A leucine on one of the target's helices sits in the thick of this site, with two phenylalanines and a glutamine of the binder gathered around it. The target is a ribosomal protein L7Ae/L30e/S12e/Gadd45 domain-containing protein from the Terrabacteria group, and the binder is a 123-residue nanobody. The interfaces are computer models, and every effect on binding is predicted from them rather than measured.

Target sequence: MTNELNNFLHLLKRSGHYRFGADYLRESNARKIALVLTSDDLSEYTKTKVNNFTLAHNIAQFDVPANIMSMLYPGKTIKVLVVTNHQSAQKIANLMKEGN

Starting nanobody: DVQLVESGGGLVQPGGSLRLSCAASGFTVIDHQMGWFRQAPGKEREFIGGILPNSDSAYYAVSVKGRFTISRDNSKNTLYLQMNSLRPEDTAVYYCAALIYDPSRGFRYEPYWGQGTLVTVSS

Predicted starting complex, target first:
């Protein structure tokens, strides 16, 4: 993952336009969710449940390396990051496409 | 012009195998979030499994794990569902879905669904 993505995720962290964890992925929150990042070491069971939700609700989902997630919040086990701001989500999606 | 066309459905006996194809046009399958769903008559649509952009790894619902395999063939721009050890409860219309990011249409992710292909598992 590029330094640009890592830098932007740290800025997002300070903005408050995010939630942690798969528990936020509920029908009542679907319209508030702009994008989901999953750690590539997330359990298959949980990633499948997340993928079901994101496909059903037209929400983009990307895998990111586990080390990127762990460095974002040292001392915490964060495997699902929910982005709640569409402008931020657009920036992330563009950065993920640039990495291709 | 984005299209998804499922094929390969049919009648098969319990214990049999079937491979479904989802031929895509208007986008490249490896670059997009895709998955398979099914719907039996009178039931809610069920998620079978999915695959994320630029990933070789697929993820499966518990009901089909170990029996079904999702794969892509990038040269044919096609998503596959290999179904083994089929059971009567696998009888459903199977749908392919993709979530397409199209910069020419602004900041939207557009959902696309095929018309479905019927799989019947019966003696």
């Amino acid at each position: 993952m590029t330094n640009e993505l890592n830098n932007f995720l740290h800025l997002l962290k300070r903005s408050g336009h995010y939630r942690f964890g798969a528990d936020y992925l509920r029908e009542s929150n679907a319209r508030k969710i702009a994008l989901v990042l999953t750690s590539d070491d997330l359990s298959e069971y949980t990633k499948t449940k997340v993928n079901n939700f994101t496909l059903a609700h037209n929400i983009a989902q990307f895998d990111v390396p586990a080390n990127i997630m762990s460095m974002l919040y040292p001392g915490k086990t964060i495997k699902v990051l929910v982005v709640t701001n569409h402008q931020s989500a657009q920036k992330i999606a563009n950065l993920m496409k640039e990495g291709n | 012009d984005v299209q998804l066309v499922e094929s390969g459905g049919g009648l098969v006996q319990p214990g049999g195998s079937l491979r479904l194809s989802c031929a895509a046009s208007g986008f490249t399958v490896i670059d997009h979030q895709m998955g398979w769903f099914r719907q039996a008559p009178g039931k809610e649509r069920e998620f079978i499994g999915g695959i994320l952009p630029n990933s070789d790894s697929a993820y499966y619902a518990v009901s089909v794990k170990g029996r079904f395999t999702i794969s892509r063939d990038n040269s044919k721009n096609t998503l596959y569902l290999q179904m083994n050890s089929l059971r009567p409860e696998d009888t459903a219309v199977y749908y392919c879905a993709a979530l397409i990011y199209d910069p020419s249409r602004g900041f939207r992710y557009e959902p696309y669904w095929g018309q479905g292909t019927l799989v019947t598992v019966s003696s």

Numbering is sequential along each chain, with no antibody scheme. The leucine is target Leu55, and its partners are binder Gln33, Phe37 and Phe47. Each variant is built on and compared with the reference, the best design so far.

We begin with Y59E in CDR2, where the tyrosine hydrogen-bonds to target Lys47 and lies against it and Thr48. With this mutation, the binder is expected to bind much less tightly. No reliable pose emerges, so we can only guess that losing the ring and putting an acid near target Glu44 outweigh any attraction to the lysine.

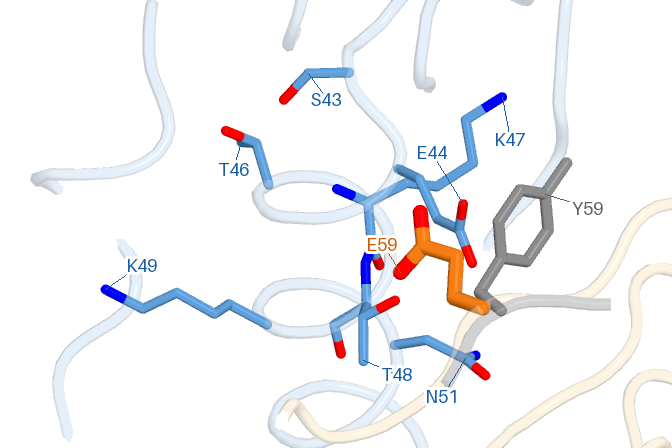
Y59E laid onto the reference pose near target Glu44, Lys47 and Thr48, with the old side chain gray, the new one orange and target residues blue. Throughout, dashed lines are the polar contacts of just the one model drawn; some don't hold up in repeat predictions, and the text doesn't count them.

Next, Y59E comes with Y109F, which takes the hydroxyl off a CDR3 tyrosine resting on target Ala60. Here's the deal with this variant: it is predicted to bind worse. The drop is smaller than with Y59E alone, but the pose is again uncertain and cannot tell us why.

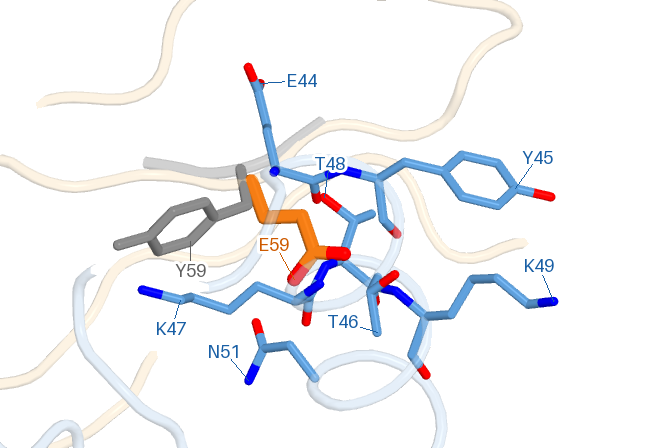
Y59E from the double variant, laid onto the reference pose beside target Glu44, Lys47 and Thr48.

F107Y adds a hydroxyl to a CDR3 ring that touches target Gln90. Given this mutation, computed binding rises sharply, and the variant becomes the reference. Binder Tyr107 hydrogen-bonds to the backbone of target Ala34 and nestles against Ala34, His86, Ala89 and Gln90. The hydroxyl probably anchors the ring where it can pack well.

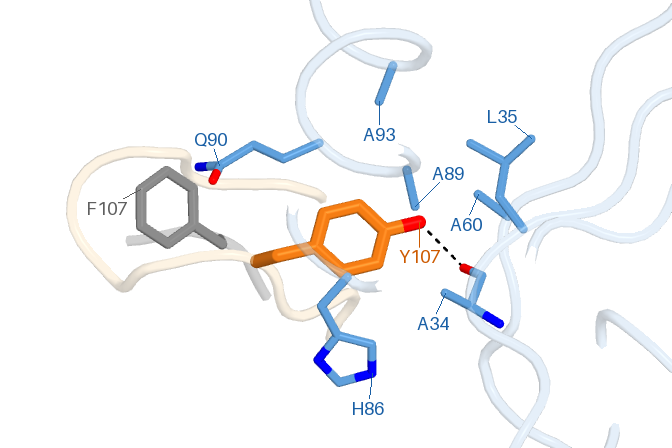
F107Y among target Ala34, His86, Ala89 and Gln90.

N54T and Y107W replace that tyrosine and a CDR2 asparagine that hydrogen-bonds to target Asn100. The predicted binding outlook is strongly negative. Binder Thr54 finds no steady partner, while Trp107 lies along target His86, Ala89, Gln90 and Ala93 without the bond to Ala34. Binder Tyr59 also loses a hydrogen bond it makes to target Asp63 in the reference. Any of these polar losses could contribute.

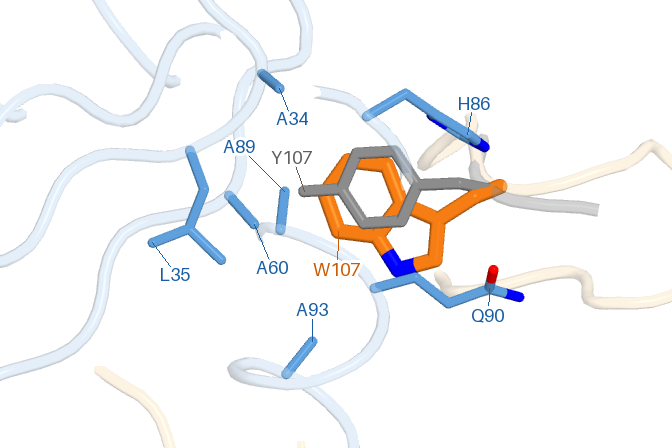
Y107W beside target Ala34, His86, Ala89, Gln90 and Ala93.

D31T changes a CDR1 aspartate that grazes target Asn100, and P53L, made with it, changes a CDR2 proline lying on target Phe62. The predicted outcome is a large loss of affinity. Binder Thr31 only brushes target Lys97, and the new leucine still meets Phe62. However, binder Leu52 loses target Asp63, and binder Asn54 loses target Asn100. The proline may hold its neighbours in place, though the two mutations cannot be separated.

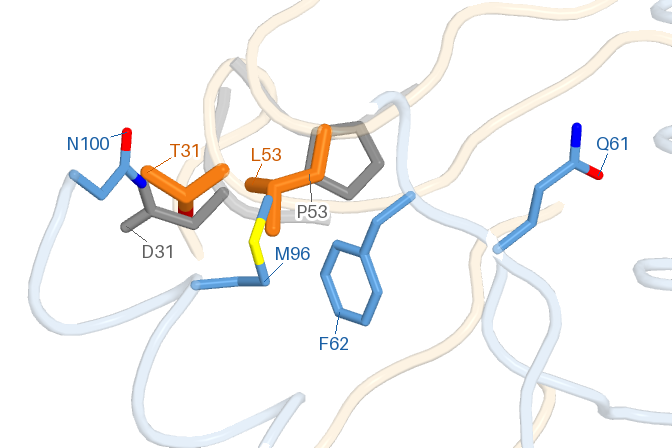
P53L and D31T with target Gln61, Phe62, Met96 and Asn100.

Y59I and P111I replace the tyrosine contacting target Lys47, Thr48 and Asp63, and a CDR3 proline against target Asn58. Upon these mutations, the complex is predicted to form more readily, and both carry forward. Binder Ile59 lies against target Glu44, Lys47 and Asn51, Ile111 of the binder reaches target Leu55 as well as Asn58, and the backbone of binder Tyr60 gains a hydrogen bond to target Glu44. A closer fit along the helix seems likely, but neither mutation can take the credit alone.

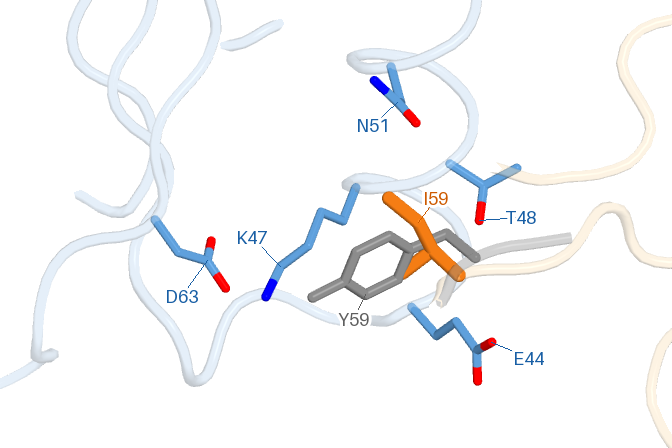
Y59I with target Glu44, Lys47, Thr48, Asn51 and Asp63.

On this new reference, P53L is paired with Y107R, changing the proline on target Phe62 and the tyrosine bonded to target Ala34. With these two, the binder is expected to bind far less tightly. Binder Leu53 touches target Phe62 and Lys97, and binder Asn54 gains contacts, but the arginine holds nothing steadily. The vacated tyrosine site is the likelier culprit, though P53L may share the blame.

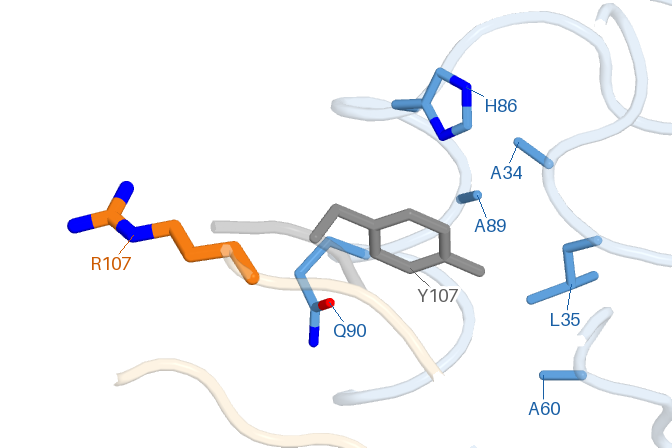
Y107R near target Ala34, His86, Ala89 and Gln90.

Y107V alone puts a small branched side chain where the ring meets target Ala34, His86, Ala89 and Gln90. The story for this variant is much worse predicted binding. Of those partners valine keeps only His86, and the binder's contacts from Ile59 to target Glu44 and from Val62 to target Tyr45 also go. Hydrophobicity apparently cannot replace the tyrosine's reach and hydroxyl.

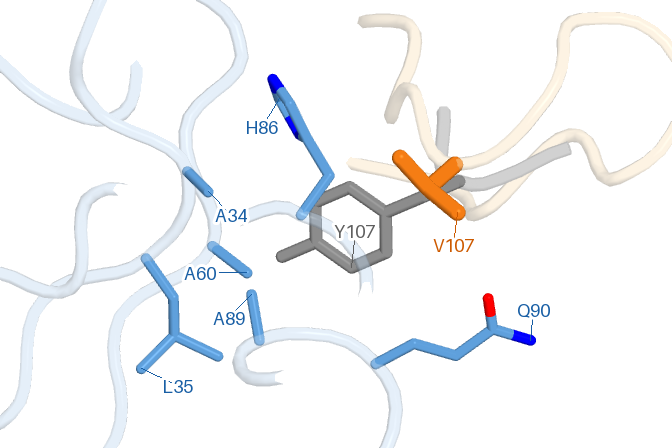
Y107V with target Ala34, His86, Ala89 and Gln90.

Now take Q33I with L52S. The CDR1 glutamine hydrogen-bonds to target Thr54 and the Gln61 backbone while touching Leu55, and the CDR2 leucine covers target Gln61 and Asp63. Modelled binding, given this pair, drops steeply. There is no trustworthy pose to inspect, but isoleucine cannot make those side-chain hydrogen bonds, and serine offers little packing surface.

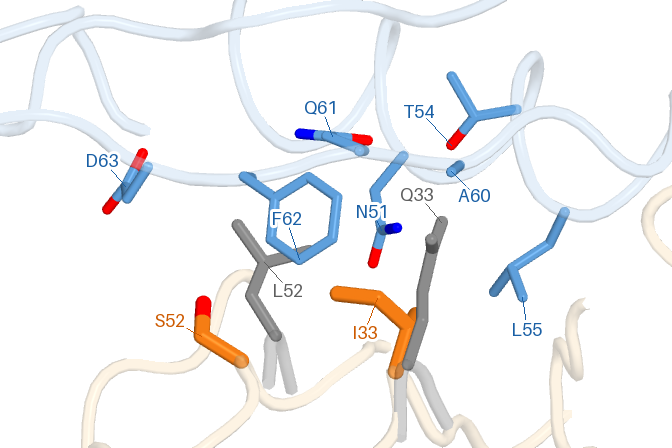
Q33I and L52S laid onto the reference pose near target Thr54, Leu55, Gln61 and Asp63.

L52S by itself shortens the side chain over target Gln61 and Asp63, leaving the binder's glutamine intact. Its computed binding outlook is strongly negative. The nanobody adopts a different pose, with the serine just skimming target Thr48 and Asn52. This suggests that the leucine's bulk helps seat the binder on the target strand.

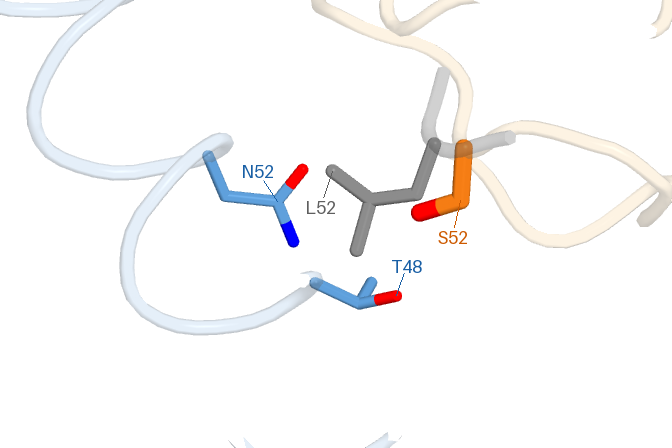
L52S near target Thr48 and Asn52, with the old binder laid onto the new pose.

N54Y swaps the asparagine bonded to target Asn100 for an aromatic ring. The predicted outcome is a gain of affinity, making this the reference. Binder Tyr54 spreads across target Phe62, Met96, Lys97 and Asn100, and binder Asp31 gains a salt bridge to target Lys97. An aromatic ring, a methionine and a lysine's aliphatic stem make a largely nonpolar patch, which tyrosine plausibly covers better than a short side chain does.

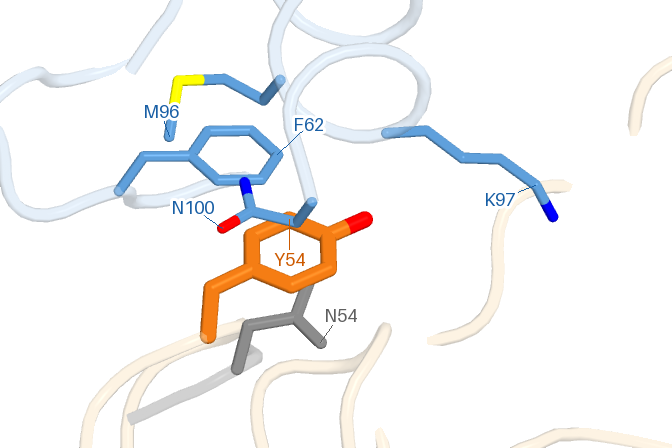
N54Y with target Phe62, Met96, Lys97 and Asn100.

L52I with Y107F reshapes the leucine on target Gln61 and Asp63 and removes the hydroxyl bonded to target Ala34. Upon these mutations, the complex is expected to form less readily. Binder Ile52 still packs, now on target Lys47, Gln61 and Phe62, whereas binder Phe107 hardly reaches target Gln90. Given F107Y, the missing hydroxyl is the natural suspect, and the isoleucine's own effect remains unknown.

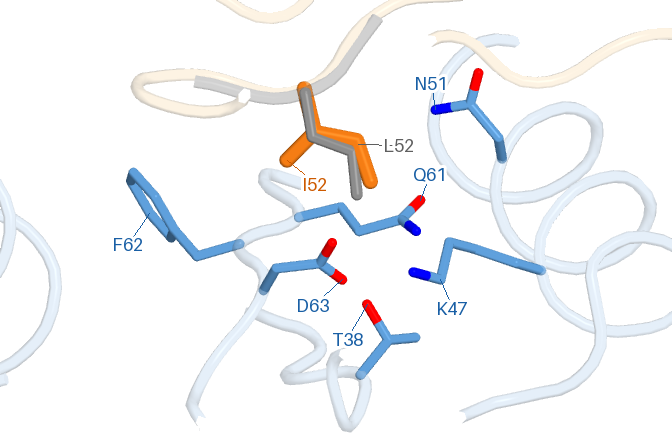
L52I among target Lys47, Gln61, Phe62 and Asp63.

D31I and I59L replace the aspartate paired with target Lys97 and the isoleucine on target Glu44, Lys47 and Asn51. With both, the binder is expected to bind about as tightly, so the reference stands. The salt bridge disappears, as does the bond from binder Tyr60 to target Glu44, while the new leucine sits on target Lys47, Thr48 and Asn51. Either those polar links are worth little or the leucine compensates.

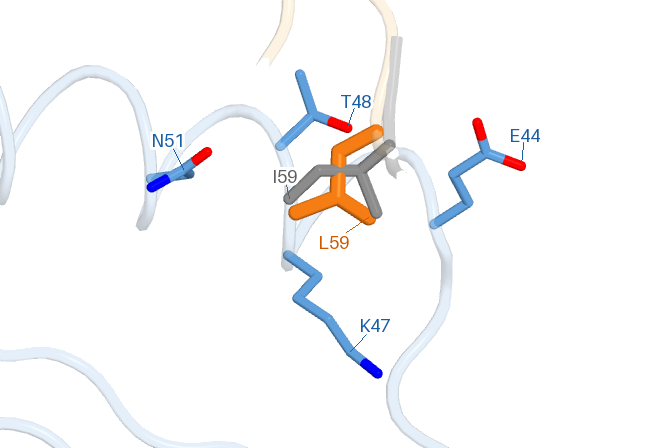
I59L beside target Glu44, Lys47, Thr48 and Asn51.

Q33Y puts a ring in place of the glutamine linking target Thr54 and the Gln61 backbone. Here's how that variant fares: it is predicted to bind far worse. The tyrosine hydrogen-bonds to target Asn51 and still touches Leu55, but the original bonds are gone. Binder Phe47 also leaves target Thr48, and binder Tyr60 loses its bond to target Glu44. Glutamine's bridge from helix to strand seems to matter more than hydrogen bonding as such.

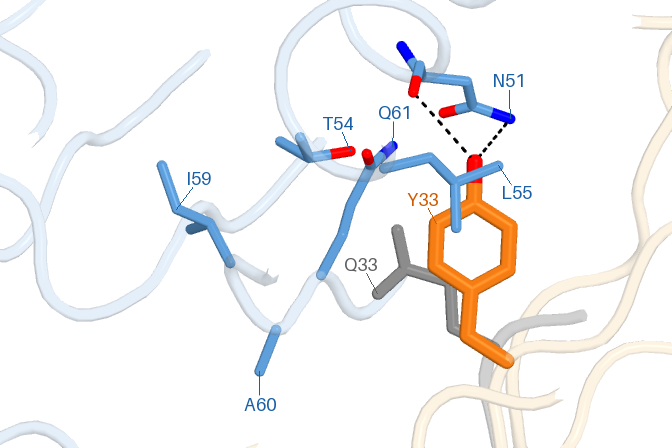
Q33Y with target Asn51, Thr54, Leu55 and Gln61.

Y101H exchanges a CDR3 tyrosine that hydrogen-bonds to target Gln90. Predicted binding stays about level, and the reference is kept. The histidine makes only glancing contact with that glutamine, so the bond probably adds little, as is common where water can substitute.

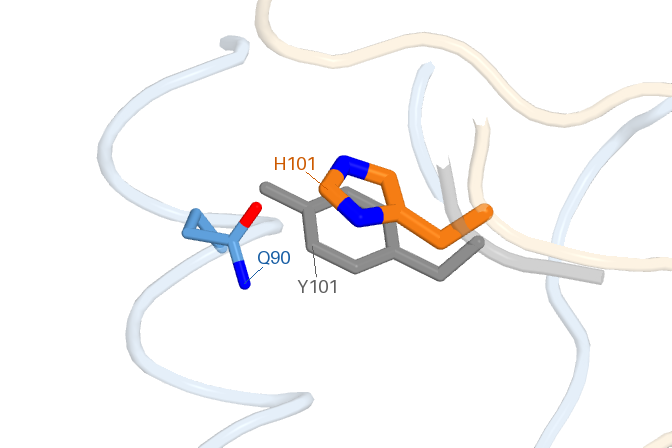
Y101H near target Gln90.

L52K and I59T put polar side chains where the leucine covers target Gln61 and Asp63 and the isoleucine meets target Glu44, Lys47 and Asn51. The modelled binding outlook is strongly negative. The lysine does form a salt bridge with target Asp63, and the threonine a hydrogen bond to target Asn51, but binder Tyr60 loses its bond to target Glu44 and binder Ile111 comes off target Leu55. The new polar pairs may not repay the cost of shedding water, though either mutation could be responsible.

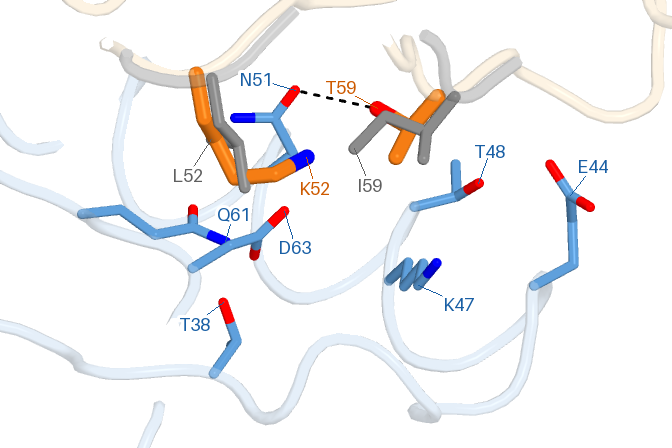
L52K and I59T with target Glu44, Lys47, Asn51, Gln61 and Asp63.

The best design overall carries N54Y, Y59I, F107Y and P111I. Its modelled interface is confident, and it is predicted to bind far better than the start.

Final nanobody: DVQLVESGGGLVQPGGSLRLSCAASGFTVIDHQMGWFRQAPGKEREFIGGILPYSDSAIYAVSVKGRFTISRDNSKNTLYLQMNSLRPEDTAVYYCAALIYDPSRGYRYEIYWGQGTLVTVSS

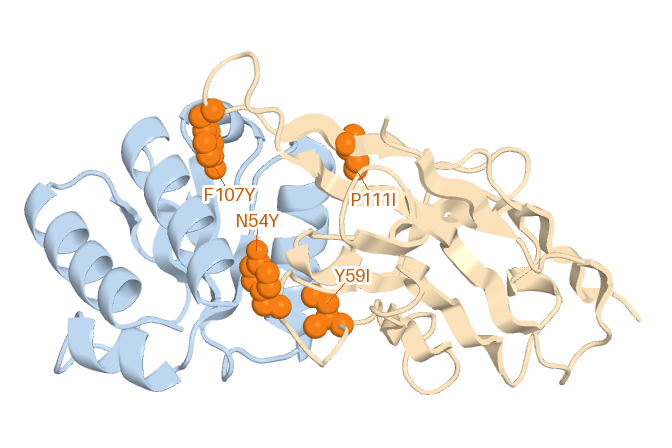
The whole final complex, target pale blue and binder pale orange, with the side chains changed by N54Y, Y59I, F107Y and P111I as orange spheres.

For this target, the predictions favor a tyrosine at binder position 107, whose hydroxyl reaches the backbone of target Ala34, and another at 54 to cover the patch around target Phe62 and Met96. They favor glutamine at binder position 33, bridging target Thr54 and Gln61, and leucine at 52 against the strand. Aliphatic side chains at binder positions 59 and 111 suit the target helix, although the evidence is for the pair, and binder Phe37 and Phe47 remain on target Leu55, untested. Binder positions 31 and 101 look more forgiving.

The predictions argue against glutamate at binder position 59, serine at 52, tyrosine at 33 and giving up Tyr107. Binder Pro53 is also best kept, though it is only ever changed alongside another mutation. A new salt bridge or hydrogen bond is a poor bet here when it comes at the expense of packing or a bond to the target's backbone.